# A nanobody against the ribosomal processing cysteine protease Prp

The target is the ribosomal processing cysteine protease Prp: MIRVTVLVDSEQHYAGIQMLGHAGLSDDHQEGQELVCAAVSALTFNMTNSVEQFTEDSFEVDQEEKSGAFHFRFTSNISSGSQLLMNSLVLGLQDIEEEYGEPYIKIRFKEV

The starting nanobody, numbered sequentially along the chain rather than by an antibody scheme: EVQLVESGGGLVQAGGSLRLSCVASGITIENNRMAWYRQPPGNERDWVATIHGDRPYYADSVKGRFTVSRDNAKNTLYLQMNSLEPEDTATYYCWDLRNQIWGQGTLVTVSS

All structures here, and every judgement of whether a mutation helps, harms or preserves binding, are computed rather than measured.

## The three CDR loops

We begin with R33G+Q100E, in the nanobody's CDR1 and CDR3. The starting design, our first parent, has no reliable placement on Prp, so neither old residue has contacts we can assign. The pair is expected to weaken the complex. The variant does not settle on the target either, which leaves no structural explanation.

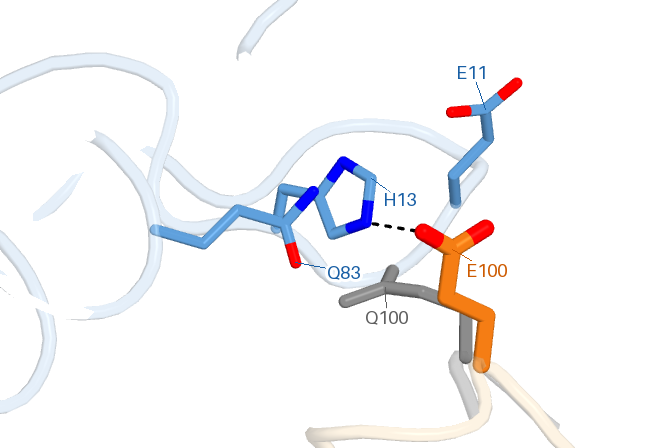
Q100E near Prp's E11, H13 and Q83, with the old binder laid onto the new pose, the old side chain in gray, the new one in orange and target residues in blue. Dashes in these pictures mark polar contacts in a single prediction; the discussion ignores those that don't recur across predictions.

R33K+Y57K changes CDR1 and CDR2, again at residues with no defined partners. Swapping in the two lysines should, by prediction, leave an about equally good binder. The docking remains uncertain, and the parent stays.

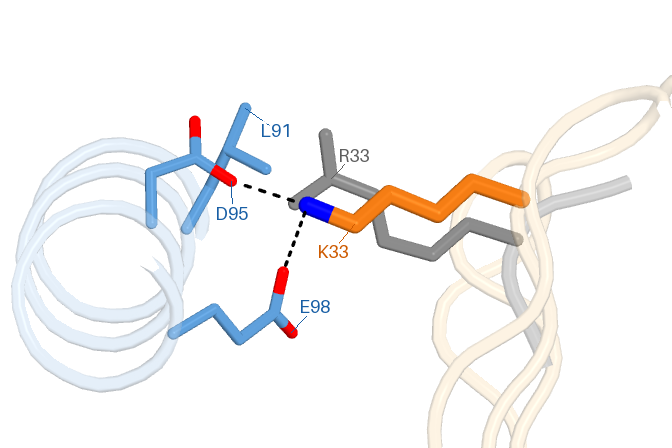
R33K, shown with Prp's L91, D95 and E98.

L97Y replaces a CDR3 leucine that likewise has no assignable contacts. In the model it appears strongly beneficial to binding. The nanobody now takes up a defined position, with Y97 lying against Prp's helical Q94 and hydrogen bonding to Prp's E98. Tyrosine probably suits this polar helix face because it offers both a broad ring for packing and a hydroxyl for the carboxylate. This variant becomes the parent.

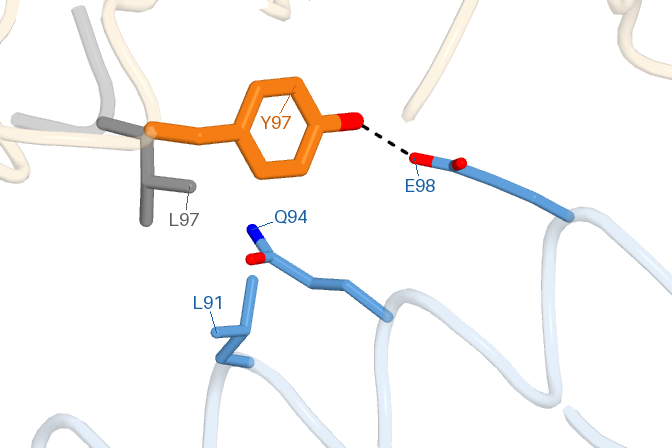
L97Y, shown with Prp's L91, Q94 and E98.

Next is R33N+T50R. In the parent, R33 forms salt bridges with Prp's D95 and E98, while T50 in CDR2 rests against that same E98 and hydrogen bonds to it. The predicted change in binding is a large decrease, and the defined pose is lost. Asparagine gives up the charge pairing, and arginine may be too long for the threonine's place, but we cannot separate the two effects.

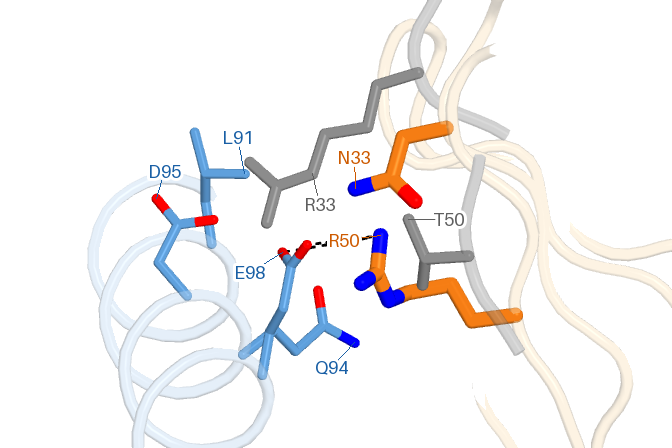
R33N and T50R, shown with Prp's L91, Q94, D95 and E98.

Y97A+Q100R alters two CDR3 residues: the tyrosine that meets Prp's Q94 and E98, and a glutamine lying against Prp's N87. Relative to the parent, this variant sharply reduces predicted binding, and again the model cannot place the nanobody with confidence. Losing the ring and hydroxyl is a plausible cause, though the arginine may contribute.

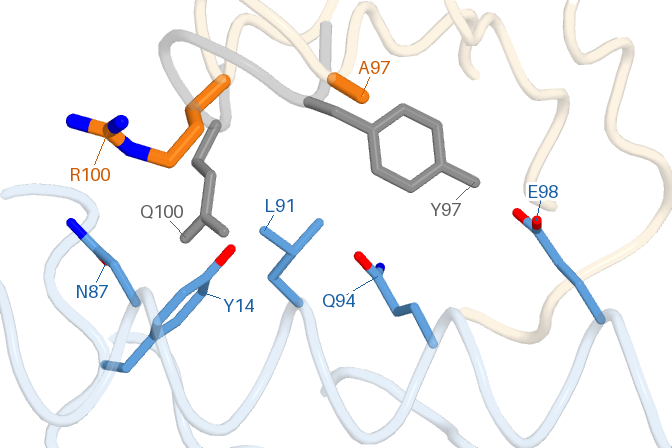
Y97A and Q100R, shown with Prp's Y14, N87, L91, Q94 and E98.

## CDR3 and the neighbouring CDR1

W95Q replaces a CDR3 tryptophan that only grazes Prp's Y14 and Q94. With this mutation, the nanobody is predicted to bind better. Its Q95 hydrogen bonds to both of those residues. Nearby, its Q100 gains a hydrogen bond to Prp's Q94, and its Y97 now packs against E98. A slimmer side chain that can both donate and accept hydrogen bonds seems to fit this polar spot and let its neighbours settle. W95Q is carried forward.

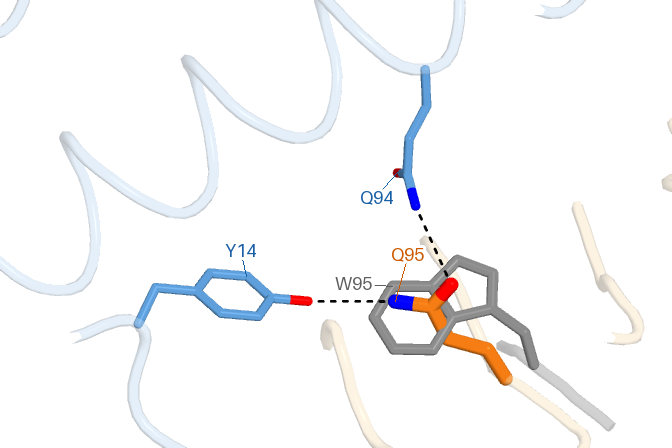
W95Q, shown with Prp's Y14 and Q94.

N32Y changes a CDR1 residue with no lasting contact to Prp. It is expected to leave the complex essentially unchanged. The tyrosine finds no steady partner either, consistent with a position outside the interface, and it is not kept.

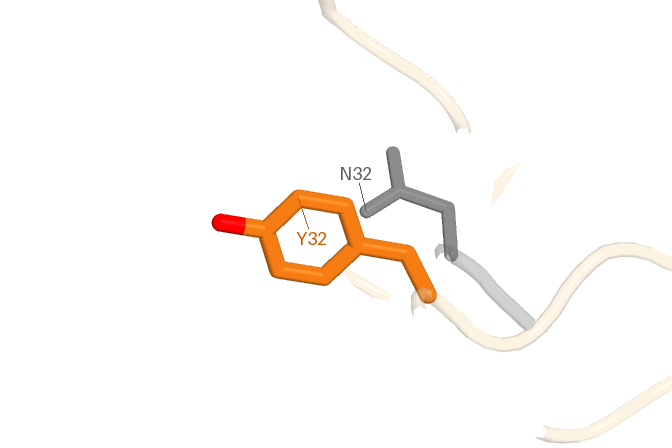
N32Y, with no target residue close enough to be drawn.

Q100Y replaces the CDR3 glutamine, which in this parent hydrogen bonds to Prp's Y14 and Q94 and packs against Y14 and N87. Swapping in tyrosine gives a much weaker predicted binder. Only the packing on N87 survives, and the nanobody's Y97 loses its packing on E98. The hydroxyl presumably sits in the wrong place to stand in for the amide.

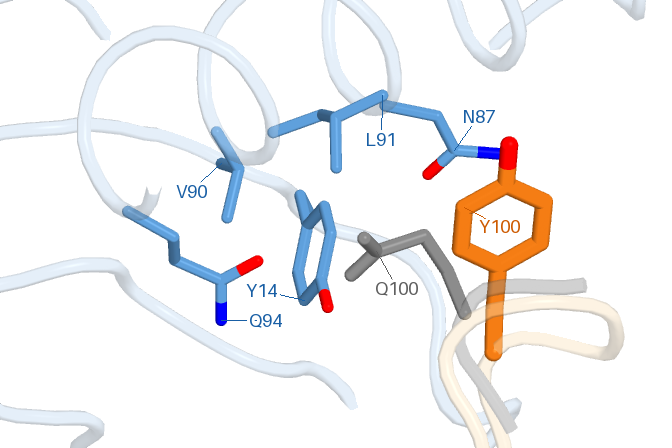
Q100Y, shown with Prp's Y14, N87, V90, L91 and Q94.

Q100W puts a larger ring in place of the same glutamine, with its links to Prp's Y14, N87 and Q94. It appears highly detrimental to modelled binding. Tryptophan keeps only the N87 contact, while the nanobody's Q95 loses its bond to Q94 and Y97 its packing on E98. The disturbance spreads, suggesting that these CDR3 side chains depend on one another.

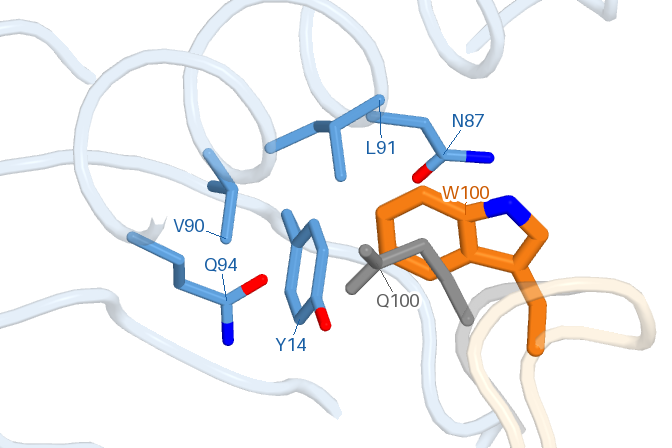
Q100W, shown with Prp's Y14, N87, V90, L91 and Q94.

T28I changes a CDR1 threonine that has no persistent contact with the target. The computed effect on binding is a decrease. Isoleucine makes no steady contact either, so the interface does not explain the loss.

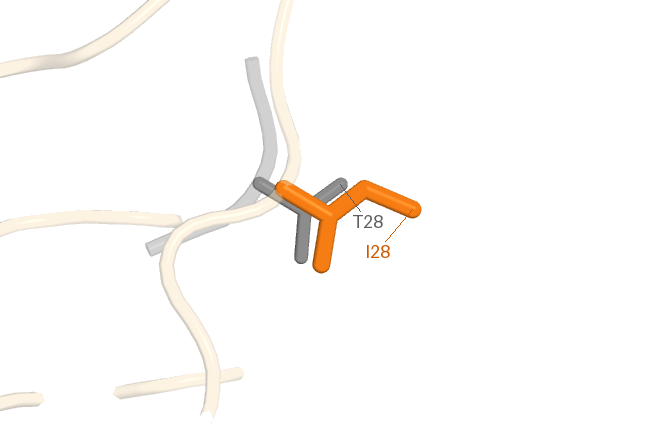
T28I, with no target residue close enough to be drawn.

Q100L exchanges the amide bonded to Prp's Y14 and Q94 for a hydrocarbon side chain of similar size. Relative to the parent, it greatly reduces predicted binding. Leucine packs only on N87, the nanobody's Q95 loses its hydrogen bonds to Y14 and Q94, and Y97 comes off Prp's L91. Bulk alone is therefore an unlikely explanation at position 100, and the missing amide is a better one.

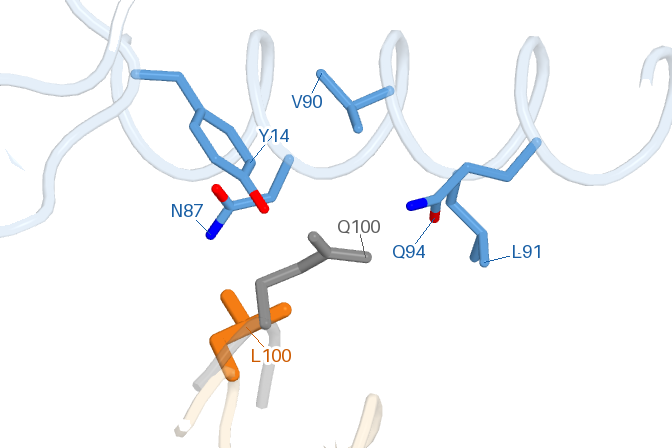
Q100L, shown with Prp's Y14, N87, V90, L91 and Q94.

Q95W+Y97T restores the original tryptophan where glutamine bonds to Prp's Y14 and Q94, and shortens the tyrosine that spans Prp's L91, Q94 and E98. With both mutations, the nanobody is predicted to bind far worse. W95 packs on Y14 without hydrogen bonding, T97 merely brushes L91 and Q94, and Q100 loses its bond to Q94. Both changes probably contribute.

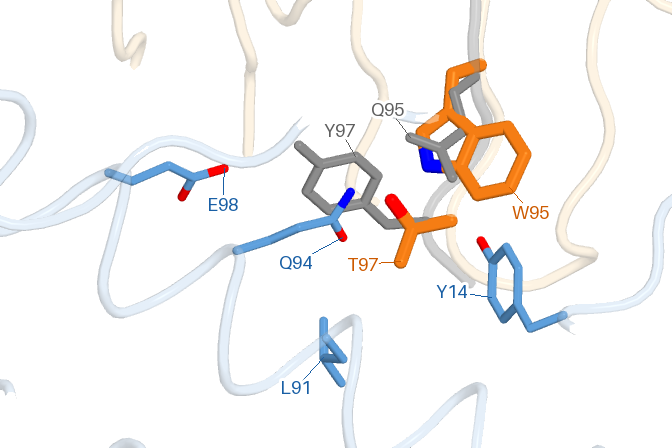
Q95W and Y97T, shown with Prp's Y14, L91, Q94 and E98.

Y97N changes only that tyrosine, with its packing along the helix and its hydrogen bond to Prp's E98. It is expected to weaken the complex. Asparagine hardly reaches L91 and Q94 and misses E98, and new packing of the nanobody's R33 on Prp's D95 does not compensate. Polarity seems insufficient here without the ring's length and surface.

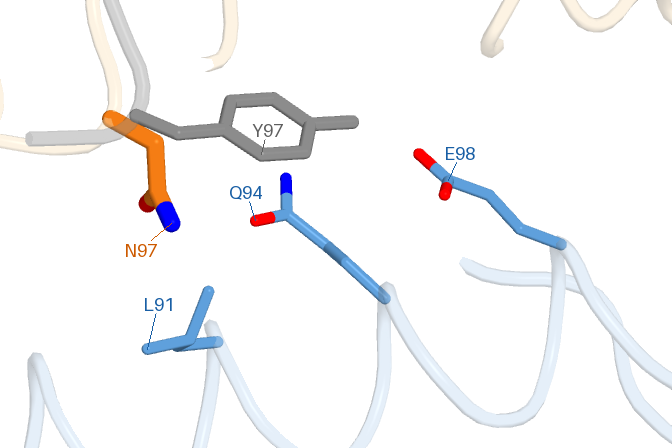
Y97N, shown with Prp's L91, Q94 and E98.

## CDR2 and the loops around it

T50W replaces the CDR2 threonine that packs against and hydrogen bonds to Prp's E98. Swapping in tryptophan leaves a far weaker binder in the prediction, with no dependable pose. The arginine tried here earlier is also large, so the likely reading is that this position has little room.

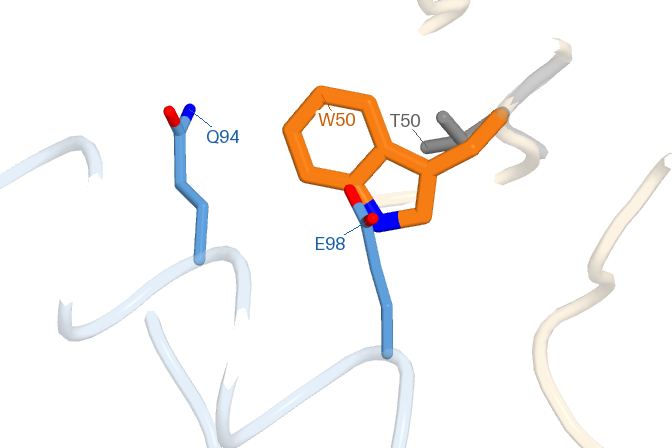
T50W beside Prp's Q94 and E98, with the variant laid onto the earlier design's pose.

Q100M puts a flexible, unbranched side chain where the glutamine meets Prp's Y14, N87 and Q94. It appears very detrimental to computed binding. Methionine preserves the packing on Y14 and N87 but makes no hydrogen bonds, and the nanobody's Q95 loses its bond to Q94 while its E44 leaves Prp's F109. There are gains: R33 packs on Prp's L91, Y97 bonds to Q94, and the nanobody's D60 moves away from Prp's like-charged E102. They fall short, which again points to the amide rather than its shape.

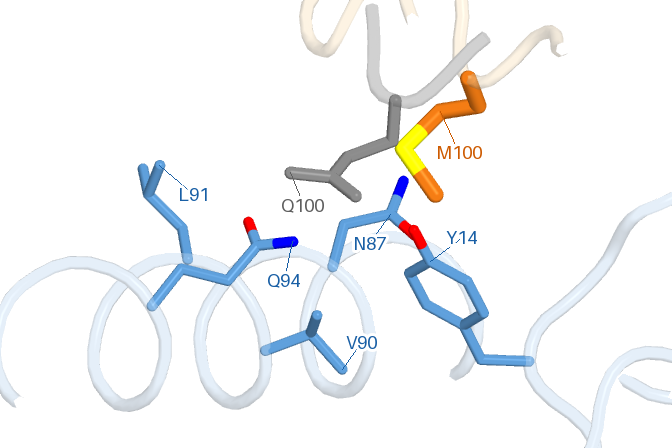
Q100M, shown with Prp's Y14, N87, V90, L91 and Q94.

In R33K+Y57W, the arginine being replaced now pairs only with Prp's D95, and the CDR2 tyrosine rests on Prp's E98. The predicted change in binding is an increase. K33 forms salt bridges with both D95 and E98, whereas W57 makes only glancing contact with E98. In the framework, Y93 gains a hydrogen bond to Prp's E111, while E44 loses its packing on Prp's F109 and K110, and W47 on Prp's E97. Lysine may sit better between the acids, but neither mutation is tested alone. Both enter the parent.

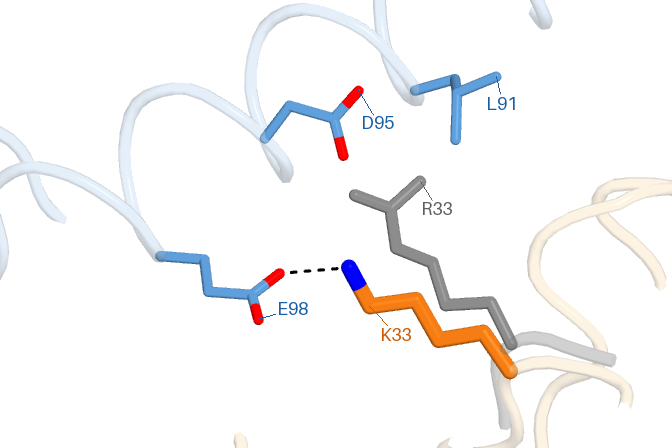
R33K, shown with Prp's L91, D95 and E98.

T28I+N32Y combines the two CDR1 mutations tried earlier, at positions that still lack steady target contacts. Relative to the current parent, the pair improves predicted binding. Neither new side chain engages Prp, but the framework's E44 and W47 regain their packing, while its Y93 loses the bond to Prp's E111 and its D46 a salt bridge to Prp's K106. On the earlier parent, one mutation was harmful and the other neutral. An indirect effect on loop shape is possible, though the contacts do not establish it. The pair is kept.

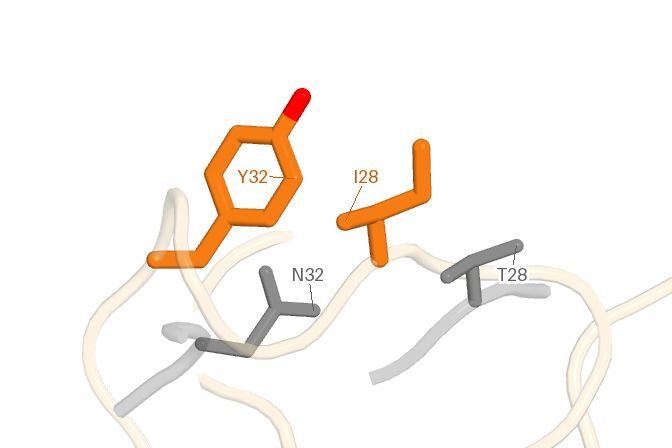
T28I and N32Y, with no target residue close enough to be drawn.

Q100F revisits the glutamine, still bonded to Prp's Y14 and Q94 and packed on Y14 and N87. If this mutation is made, the nanobody is predicted to bind much worse. Phenylalanine keeps the packing but cannot supply the hydrogen bonds, the likely problem here as before. The nanobody's W57 also loses a hydrogen bond to Prp's E99, and Y97 its packing on E98.

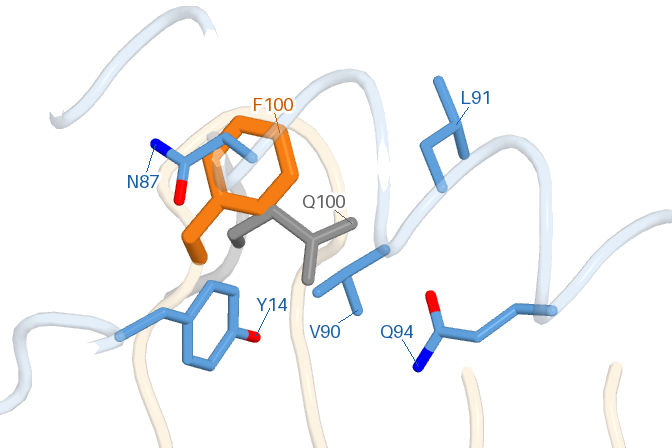
Q100F, shown with Prp's Y14, N87, V90, L91 and Q94.

W57Y+Y97T replaces the tryptophan, which in this parent packs on Prp's E98 and bonds to E99, and the tyrosine covering Prp's L91, Q94 and E98. The pair is expected to weaken the complex greatly. Y57 keeps the packing without the hydrogen bond, T97 scarcely meets L91 and Q94, and the nanobody's R55 loses its salt bridge to E99. The short residue at 97 fits the earlier losses, but the CDR2 change may share responsibility.

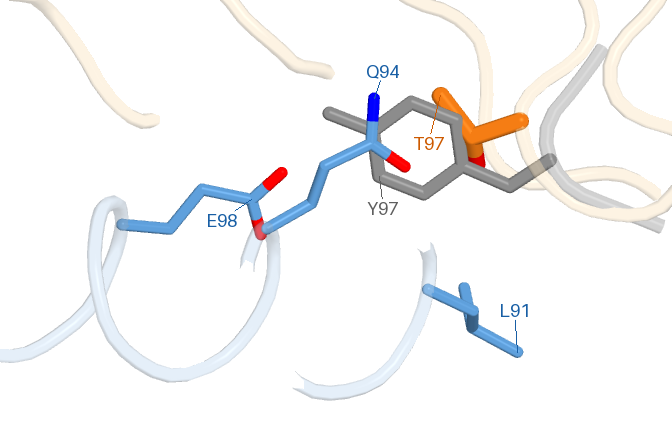
Y97T, shown with Prp's L91, Q94 and E98.

## The whole interface

The best design carries T28I+N32Y+R33K+Y57W+W95Q+L97Y. It has a confidently modelled interface and is predicted to bind far better than the start.

Its sequence is: EVQLVESGGGLVQAGGSLRLSCVASGIIIENYKMAWYRQPPGNERDWVATIHGDRPWYADSVKGRFTVSRDNAKNTLYLQMNSLEPEDTATYYCQDYRNQIWGQGTLVTVSS

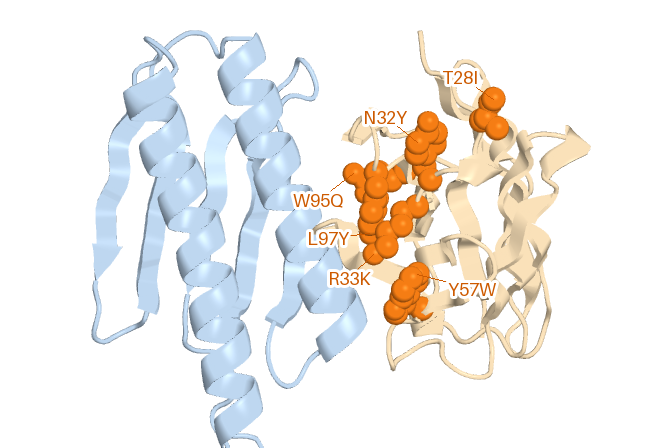
The whole final complex, with Prp in pale blue, the nanobody in pale orange and the side chains that differ from the start as orange spheres.

The predictions favor a binder that reads Prp's helix from N87 to E99, together with the loop residue Y14, through well-placed polar groups. In CDR3 they favor glutamines at 95 and 100, both hydrogen bonding to Prp's Y14 and Q94, and a tyrosine at 97 that lies across L91, Q94 and E98 and bonds to E98.

For the acidic patch of Prp's D95, E98 and E99, the preferred design supplies positive charge from K33 and R55, a small hydroxyl side chain at T50, and W57 to pack on E98 and bond to E99. The support for lysine at 33 and tryptophan at 57 comes only from paired mutations.

The framework, never mutated here, completes the modelled interface. Its Y37, E44, R45 and W102 gather around Prp's strand residue F109, with R45 also making a backbone hydrogen bond to it. R45 and D46 form salt bridges with Prp's E111 and R108 respectively, Y37 bonds to Q94, and W47 lies on Prp's E97 and E98.

The predictions argue against aromatic or hydrophobic replacements at nanobody position 100, short side chains at 97, and bulky ones at 50 or 95. Here, extra hydrophobic surface does not make up for lost hydrogen bonds.